# Changing a minibinder against a fruit fly fibrinogen-domain protein

The target is the fibrinogen C-terminal domain-containing protein of Drosophila gunungcola, or possibly one domain of it.

Target sequence: MTIQKRFDGSLSFDRKWEDYKIGFGHIQSEFFIGLEAINRITERHQHELLISITDINGQSAHALYENFQIGRENEGYALKSLGKYSGLAGDFLSHQLHKKFTTLDKNNDANYNLNCARDGNGGYWYNGCMDKNLNAKYYASGFPWGQTMLRSIIMMIRPK

Starting minibinder: MLTPEEQEQLFLELLEDIPDRVNASDDPEYKKKLLEMRRALVDNHDSDEFQELAEEYREYVKSN

This is the structural model for those sequences.
Amino acid sequence: MTIQKRFDGSLSFDRKWEDYKIGFGHIQSEFFIGLEAINRITERHQHELLISITDINGQSAHALYENFQIGRENEGYALKSLGKYSGLAGDFLSHQLHKKFTTLDKNNDANYNLNCARDGNGGYWYNGCMDKNLNAKYYASGFPWGQTMLRSIIMMIRPK
Amino acid sequence: MLTPEEQEQLFLELLEDIPDRVNASDDPEYKKKLLEMRRALVDNHDSDEFQELAEEYREYVKSN
């Protein structure tokens, strides 16, 4: 099941809490399925998370997390579990483990003086204001990911 | 009867449709009902009950 697609920057991920909760975008284009749906699906059964990336040069890689689960809304949709990481894309989520989700209008970041989502960075499981964020702004030149520039990011879950 | 792949596709289509209707309405009771039906669709996305719940959703939005 695809839960997020990014490939052209046509959809803003600078969204409020309610949009991240219920989902936004279009399934034949860019979209995010919603944190509430992800919580309910991953709470019922153990799921794997696959993140497939393609860089601006056409090179592809993936990251696989064997036990992906997020918490309920009253837990800030915290990243509760990832399981074993594998793949060549790099480990982009383990530093976010146990962090609550933060949006521009709801600061669940442990740093009370800073809302990392306010500067157009999108909603995320922030562990401080890092430049590696799957929901960050998509530029005309591509999607920045540390020192790499990405074209496509596809996130999928499957029951284990 | 839908294949599992067809049911997943329909599920994603309905999850796209619901936020658009919620954001387009100023009626709190209509919005509340849409979100209740969304939860039922999510909880049953892989079940035999899904197709009936999807039809109930479609009839509700058609009538309102």

Every structure and effect reported here came from a prediction model's assessment of the interface, and none was measured.

## Glutamate 8 to aspartate, glutamate 16 to phenylalanine, arginine 39 to glutamine

In the binder's first helix, Glu8 lay against target Met1, while Glu16 hydrogen-bonded to target His26 and the backbone of Ile27. Arg39, in the second helix, rested on the target's like-charged Arg40.

This candidate scored below the starting design, which remained the baseline. Asp8 hardly reached Met1, Gln39 stayed against Arg40, and Phe16 settled among target Phe24, Gly25, Phe31 and Phe32. The aromatic packing may not have repaid the lost hydrogen bonds, though the three changes were not tested separately.

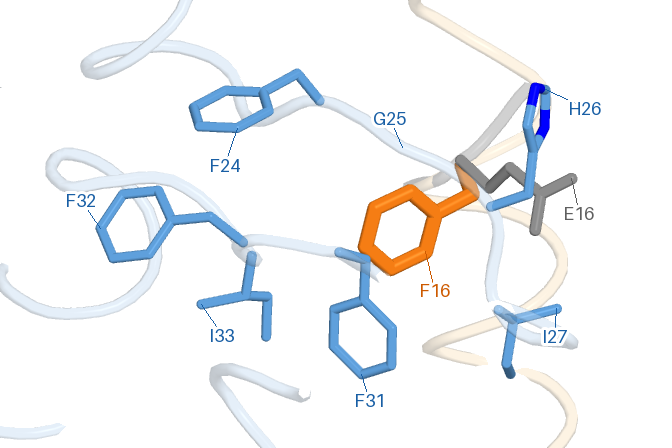
Glutamate 16 to phenylalanine near target Phe24, His26 and Phe31, with the old side chain gray, the new one orange and target residues blue. These views use one predicted model apiece and draw its polar contacts as dashes; the discussion ignores those that don't recur across predictions.

## Asparagine 23 to glycine, aspartate 46 to glutamate

Asn23, in the first helix, only grazed target Asp19. Asp46, in the loop after the second helix, formed a salt bridge with target Arg44.

The pair was computed to be unfavorable. Binder Leu12 gained contact with target Met1, but Gly23 had no lasting partner, and Glu46 left Arg44 to brush target His45 and Pro159. The bridge may depend on side-chain length as well as charge, and glycine could also have loosened the helix.

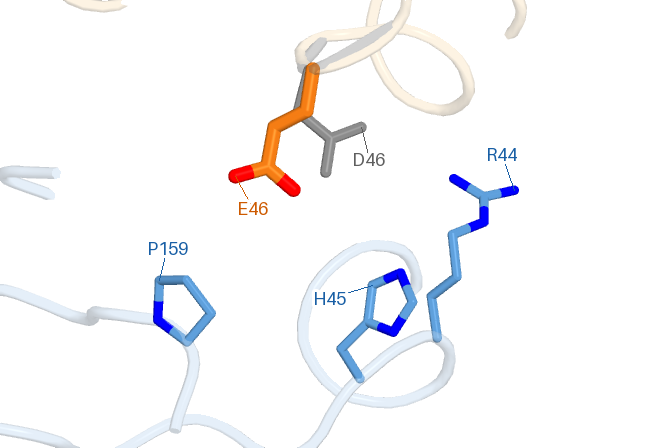
Aspartate 46 to glutamate, with target Arg44, His45 and Pro159.

## Glutamate 13 to asparagine, arginine 38 to histidine, aspartate 46 to glutamate

Glu13 in the first helix leaned on target Ile27. Arg38 in the second lay against target Ile22 and hydrogen-bonded to the backbones of Ile22 and Ile33, while Asp46 paired with target Arg44.

Together, the changes were predicted to be deleterious. Asn13 scarcely met Ile27, His38 traded the backbone bonds for contact with target Glu36, and Glu46 again missed Arg44. Any of these losses could have contributed.

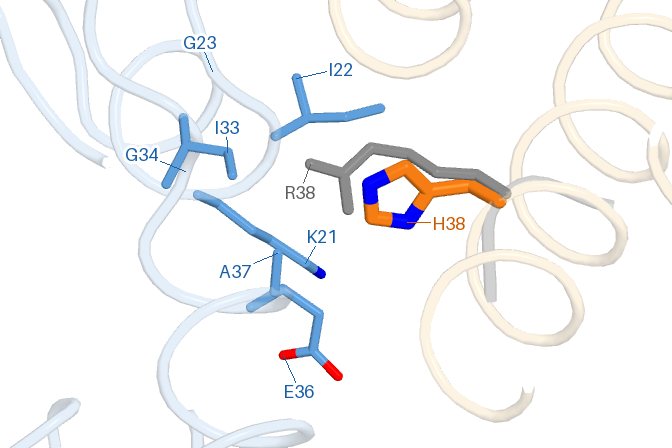
Arginine 38 to histidine, with target Ile22, Ile33 and Glu36.

## Glutamate 8 to lysine, arginine 39 to tyrosine

This candidate reversed the charge of Glu8, which touched target Met1, and put a ring in place of Arg39, beside target Arg40.

It scored far below the baseline. Tyr39 lay against target Glu36 and Arg40, but Lys8 found no stable contact. Binder Phe11, Leu12 and Glu13 also lost their respective contacts with target Ile41, Ile33 and Ile27, suggesting that the first helix had been partly unseated.

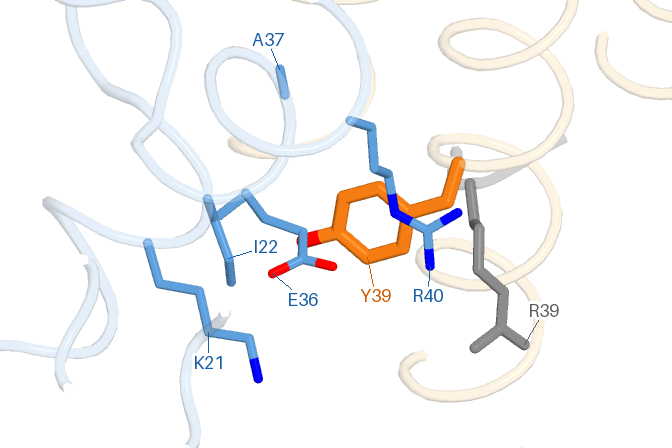
Arginine 39 to tyrosine, with target Glu36 and Arg40.

## Aspartate 46 to glycine

A single change removed the loop side chain that formed the salt bridge with target Arg44.

The effect was computed to be strongly unfavorable, and the model could no longer place the binder reliably. This isolated position 46 as important, probably because of the bridge, although glycine may also have made the loop too flexible.

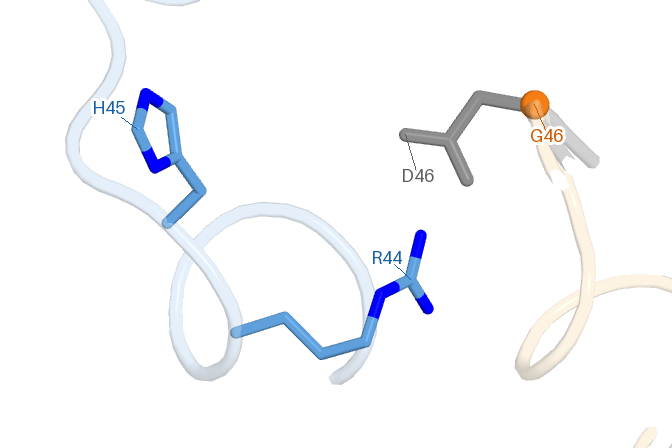
Aspartate 46 to glycine, with target Arg44 and His45.

## Glutamine 9 to lysine, phenylalanine 11 to tyrosine, arginine 38 to phenylalanine

In the first helix, Gln9 skimmed target Ile27 and Phe11 nestled against target Met1 and Ile41. Arg38 supplied the hydrogen bonds to the target backbone at Ile22 and Ile33.

The prediction was strongly deleterious, with no dependable binding arrangement. Tyrosine brought a hydroxyl to a greasy patch, and phenylalanine could not replace arginine's hydrogen bonds. Either might have mattered, as might the added charge of Lys9.

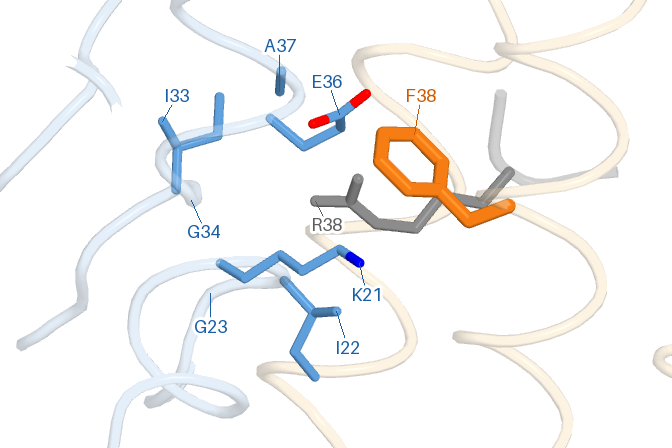
Arginine 38 to phenylalanine, with target Ile22, Ile33 and Ala37.

## Leucine 12 to aspartate, glutamate 13 to glutamine

Both of these first-helix residues touched target Ile27, and Leu12 also reached target Ile33.

The candidate scored far below the baseline, and its position on the target was uncertain. Leu12 was the likelier source of trouble, since pressing a carboxylate against isoleucines strips away its water without offering a polar partner.

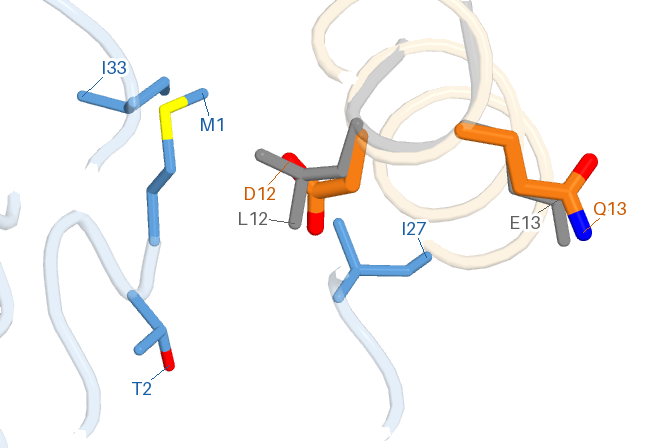
Leucine 12 to aspartate and glutamate 13 to glutamine, overlaid on the baseline's pose near target Ile27 and Ile33.

## Proline 19 to tyrosine, aspartate 43 to tyrosine, aspartate 46 to asparagine

Pro19 in the first helix sat against target Ile22. Asp43 in the second formed a salt bridge with target Arg40 and a backbone hydrogen bond with Arg44, the partner of binder Asp46.

This combination was computed to be highly unfavorable. Tyr19 hydrogen-bonded to target Arg15 and covered Ile22, Gly23 and Phe24, and Tyr43 lay on Arg44 with the backbone bond intact. Asn46 made no persistent contact, however, and losing both salt bridges probably outweighed the extra packing.

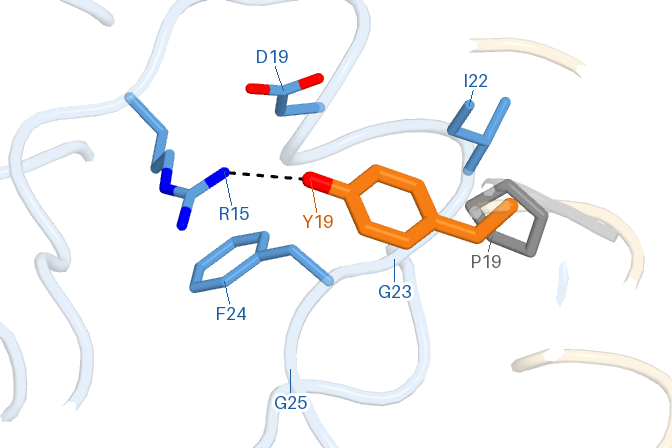
Proline 19 to tyrosine, with target Arg15, Ile22, Gly23 and Phe24.

## Leucine 15 to proline

Leu15, partway along the first helix, made a hydrophobic contact with target Ile33.

On its own, this change was predicted to be severely deleterious, and no reliable complex emerged. Proline offers less reach than leucine and interrupts helical hydrogen bonding, so it may have damaged both the contact and the helix.

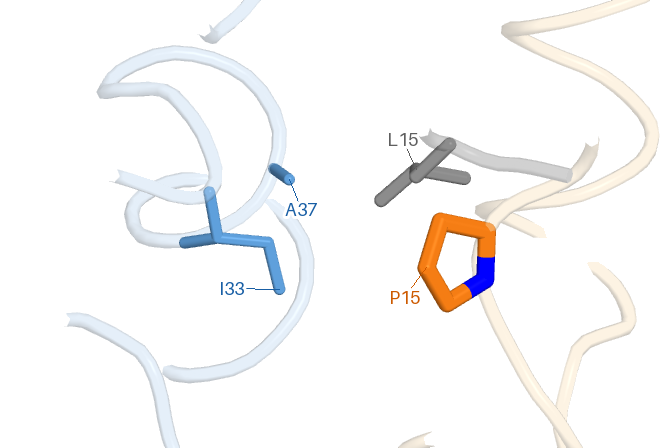
Leucine 15 to proline, overlaid on the baseline's pose near target Ile33 and Ala37.

## Leucine 15 to arginine, aspartate 46 to asparagine

Here the binder's Leu15, against target Ile33, gained a charge, and its Asp46, paired with target Arg44, lost one.

The candidate fell far below the baseline and could not be docked with confidence. Arginine is a poor match for a hydrophobic surface, and asparagine cannot form a salt bridge, so both changes were plausible causes.

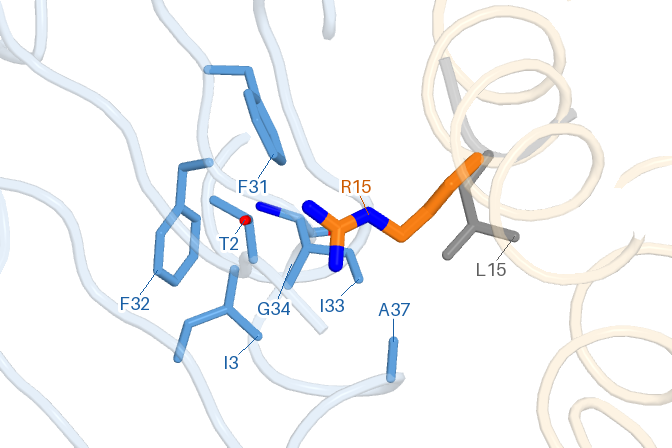
Leucine 15 to arginine, overlaid on the baseline's pose near target Phe31, Phe32 and Ile33.

## Arginine 39 to alanine

Binder Arg39 pressed against target Arg40, holding two positive charges close together.

Trimming it was computed to be favorable, and this candidate became the baseline. Ala39 made only glancing contact with Arg40, so the gain probably came from relieving repulsion with a small residue well suited to helices. Glutamine and tyrosine had also removed this charge, but accompanying changes may have masked any benefit.

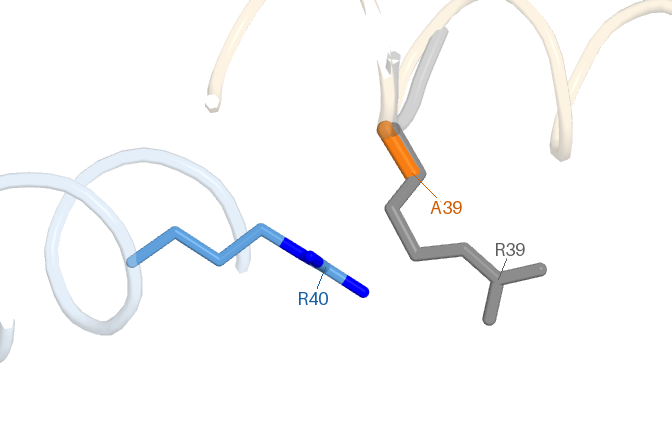
Arginine 39 to alanine, with target Arg40.

## Proline 19 to alanine, aspartate 48 to proline

Pro19 touched target Ile22 from within the first helix. Asp48, in the loop beyond the second helix, had no regular contact with the target.

The pair scored far above the baseline and was carried forward alongside Ala39. Ala19 only brushed target Ile22 and Gly23, and Pro48 stayed clear, so contacts did not explain the gain. Removing a proline from a helix and adding one to a loop may have steadied the binder, but neither change was tested alone.

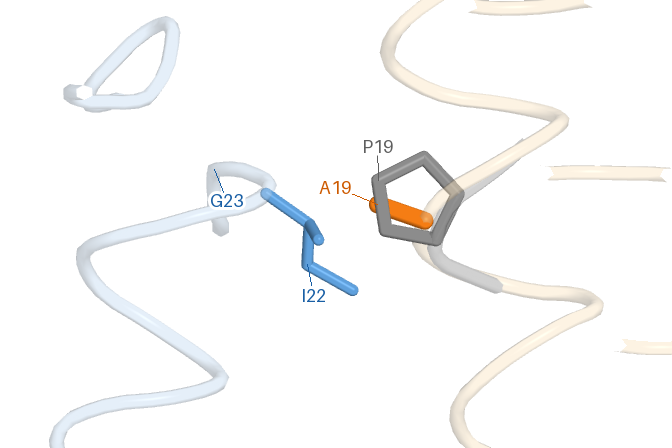
Proline 19 to alanine, with target Ile22 and Gly23.

## Glutamate 8 to asparagine, aspartate 46 to tyrosine

This candidate neutralized two binder acids: Glu8, against target Met1, and Asp46, bridged to target Arg44.

It was predicted to be deleterious. Asn8 kept the Met1 contact, Tyr46 hydrogen-bonded to target His47 and lay against Pro159, and binder Leu12 picked up target Met1 and Phe31. Once again, new contacts apparently failed to make up for the missing Arg44 bridge.

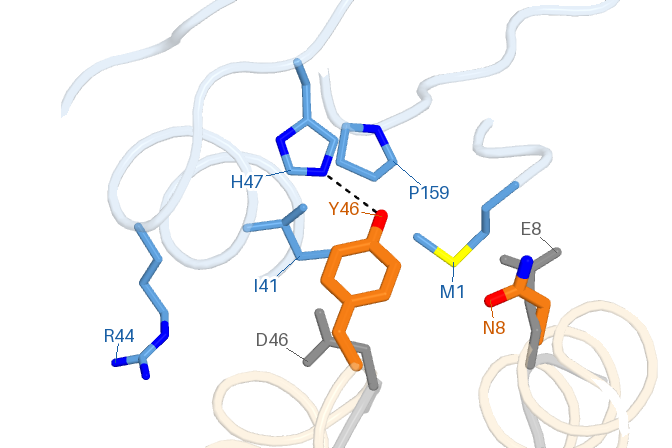
Aspartate 46 to tyrosine and glutamate 8 to asparagine, with target Met1, Arg44, His47 and Pro159.

## Glutamate 13 to lysine, leucine 15 to aspartate, aspartate 43 to glutamate

Binder Glu13 and Leu15 rested on target Ile27 and Ile33 respectively, and Asp43 paired with target Arg40.

The changes were computed to be very unfavorable, leaving the binder without a trustworthy placement. A charge facing Ile33 was a likely culprit, consistent with the other replacements of Leu15, though Lys13 and Glu43 may have added to the damage.

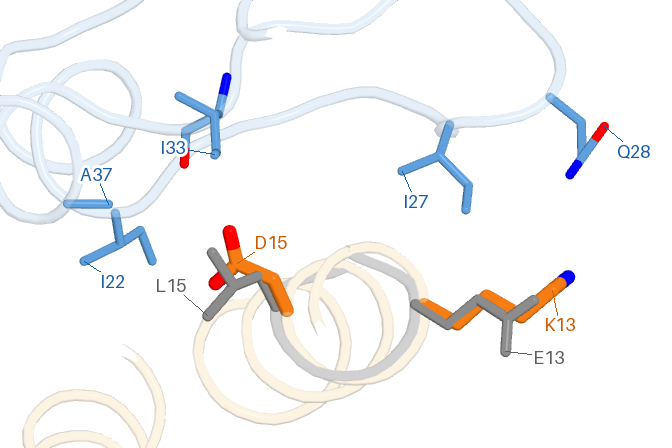
Leucine 15 to aspartate and glutamate 13 to lysine, overlaid on the baseline's pose near target Ile27 and Ile33.

## Arginine 38 to histidine, alanine 39 to aspartate

Of these second-helix neighbors, Arg38 bonded to the target backbone at Ile22 and Ile33, while Ala39 just reached target Arg40.

The candidate scored far below the baseline, with no convincing docked structure to explain why. Aspartate might have been expected to attract Arg40, but it favors helices less than alanine and may have been repelled by nearby target Glu36. Its effect could not be separated from that of His38.

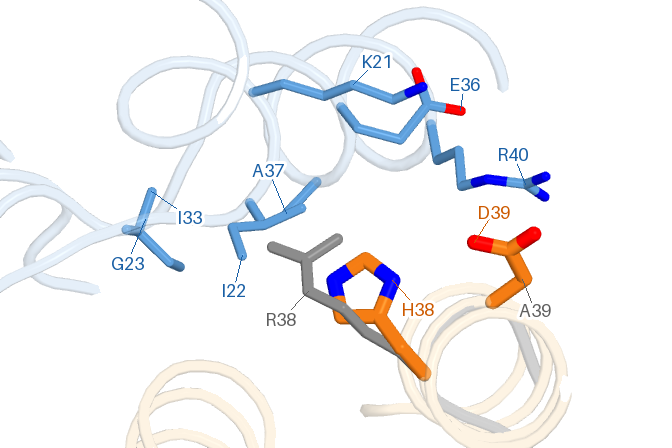
Arginine 38 to histidine and alanine 39 to aspartate, overlaid on the baseline's pose near target Ile22, Glu36 and Arg40.

## Asparagine 23 to arginine, arginine 38 to histidine, serine 63 to alanine

Asn23 lightly touched target Asp19 and Ile22, and Arg38 still held the target backbone at Ile22 and Ile33. Ser63, in the third helix, had no steady role at the interface.

The trio was predicted to be beneficial and became the baseline. Arg23 formed a salt bridge with target Asp19 and a hydrogen bond to the backbone of target Gly23, despite the like-charged Arg15 nearby. His38 fitted against target Ile22, Glu36 and Ala37, binder Ala19 closed onto Ile22, and Ala63 remained out of contact.

Arg23's new bonds offered a plausible explanation, though no change was isolated. His38 had appeared in two lower-scoring candidates, so its effect may depend on context, or the other changes may have decided those outcomes.

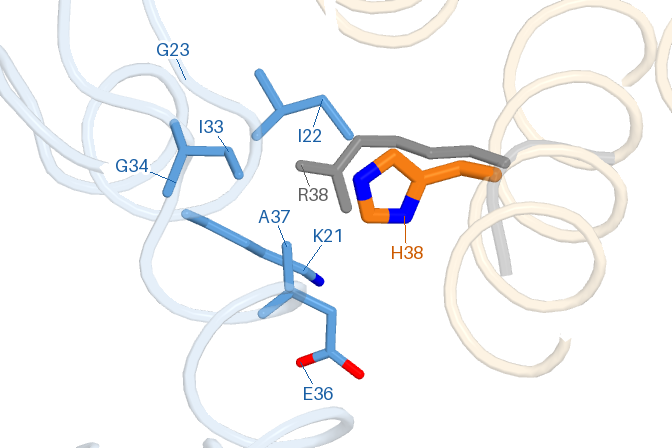
Arginine 38 to histidine, with target Ile22, Glu36 and Ala37.

## Alanine 19 to valine, arginine 23 to asparagine, alanine 39 to arginine

Binder Ala19 lay against target Ile22, Arg23 bonded to target Asp19 and Gly23, and Ala39 grazed target Arg40. The latter two changes restored starting residues.

The result was computed to be unfavorable. Val19 kept the Ile22 contact, but Asn23 gave up the polar bonds and Arg39 again crowded Arg40. Binder His38 also slipped off target Ile22 and Glu36. This fitted the earlier readings of positions 23 and 39 without separating their effects.

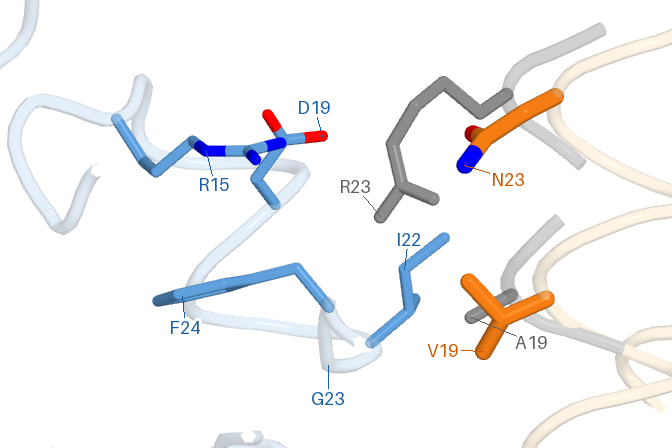
Arginine 23 to asparagine and alanine 19 to valine, with target Asp19, Ile22 and Gly23.

## Arginine 23 to tyrosine, valine 42 to leucine

Arg23 linked the first helix to target Asp19 and Gly23. Val42, in the second helix, sat among target Ala37, Arg40 and Ile41.

These changes were predicted to be strongly deleterious, and the model found no secure placement for the binder. Tyrosine could not keep the salt bridge, and leucine may have been too large for the space that valine occupied.

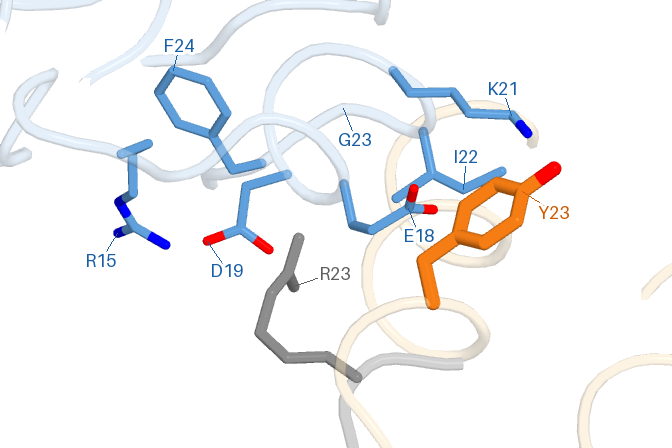
Arginine 23 to tyrosine, overlaid on the baseline's pose near target Arg15, Asp19 and Gly23.

## The final design and what the target wants

The best design carried Ala19, Arg23, His38, Ala39, Pro48 and Ala63. It scored far above the start, with a confidently predicted interface.

Final sequence: MLTPEEQEQLFLELLEDIADRVRASDDPEYKKKLLEMHAALVDNHDSPEFQELAEEYREYVKAN

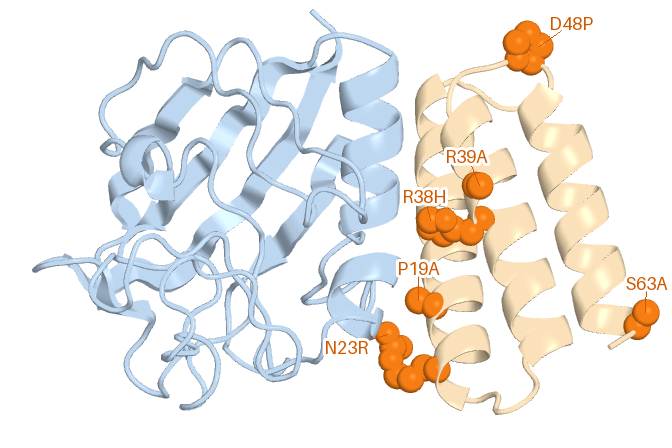
The final complex, with the target pale blue, the binder pale orange and the side chains that differ from the start as orange spheres.

The predictions favor a hydrophobic center, with binder Phe11 on target Met1, Leu12 and Leu15 on target Ile27 and Ile33, and compact Val42 against target Ala37, Arg40 and Ile41. In the final model, binder Ala19, Leu35 and His38 surrounded target Ile22, while binder Glu8, Glu13 and His45 added further packing.

Around that center, they favor well-matched polar partners: binder Asp46 for target Arg44, Asp43 for target Arg40, Arg23 for target Asp19, and Glu16 for target His26 and the Ile27 backbone. They also favor a small, neutral residue at binder position 39, and alanine at 19 together with proline at 48.

They argue against charges at binder positions 12 and 15, proline within the first helix, a positive charge facing target Arg40, and trading salt bridges for aromatic bulk. The evidence was most direct for Leu15, Ala39 and Asp46, the positions tested by single changes.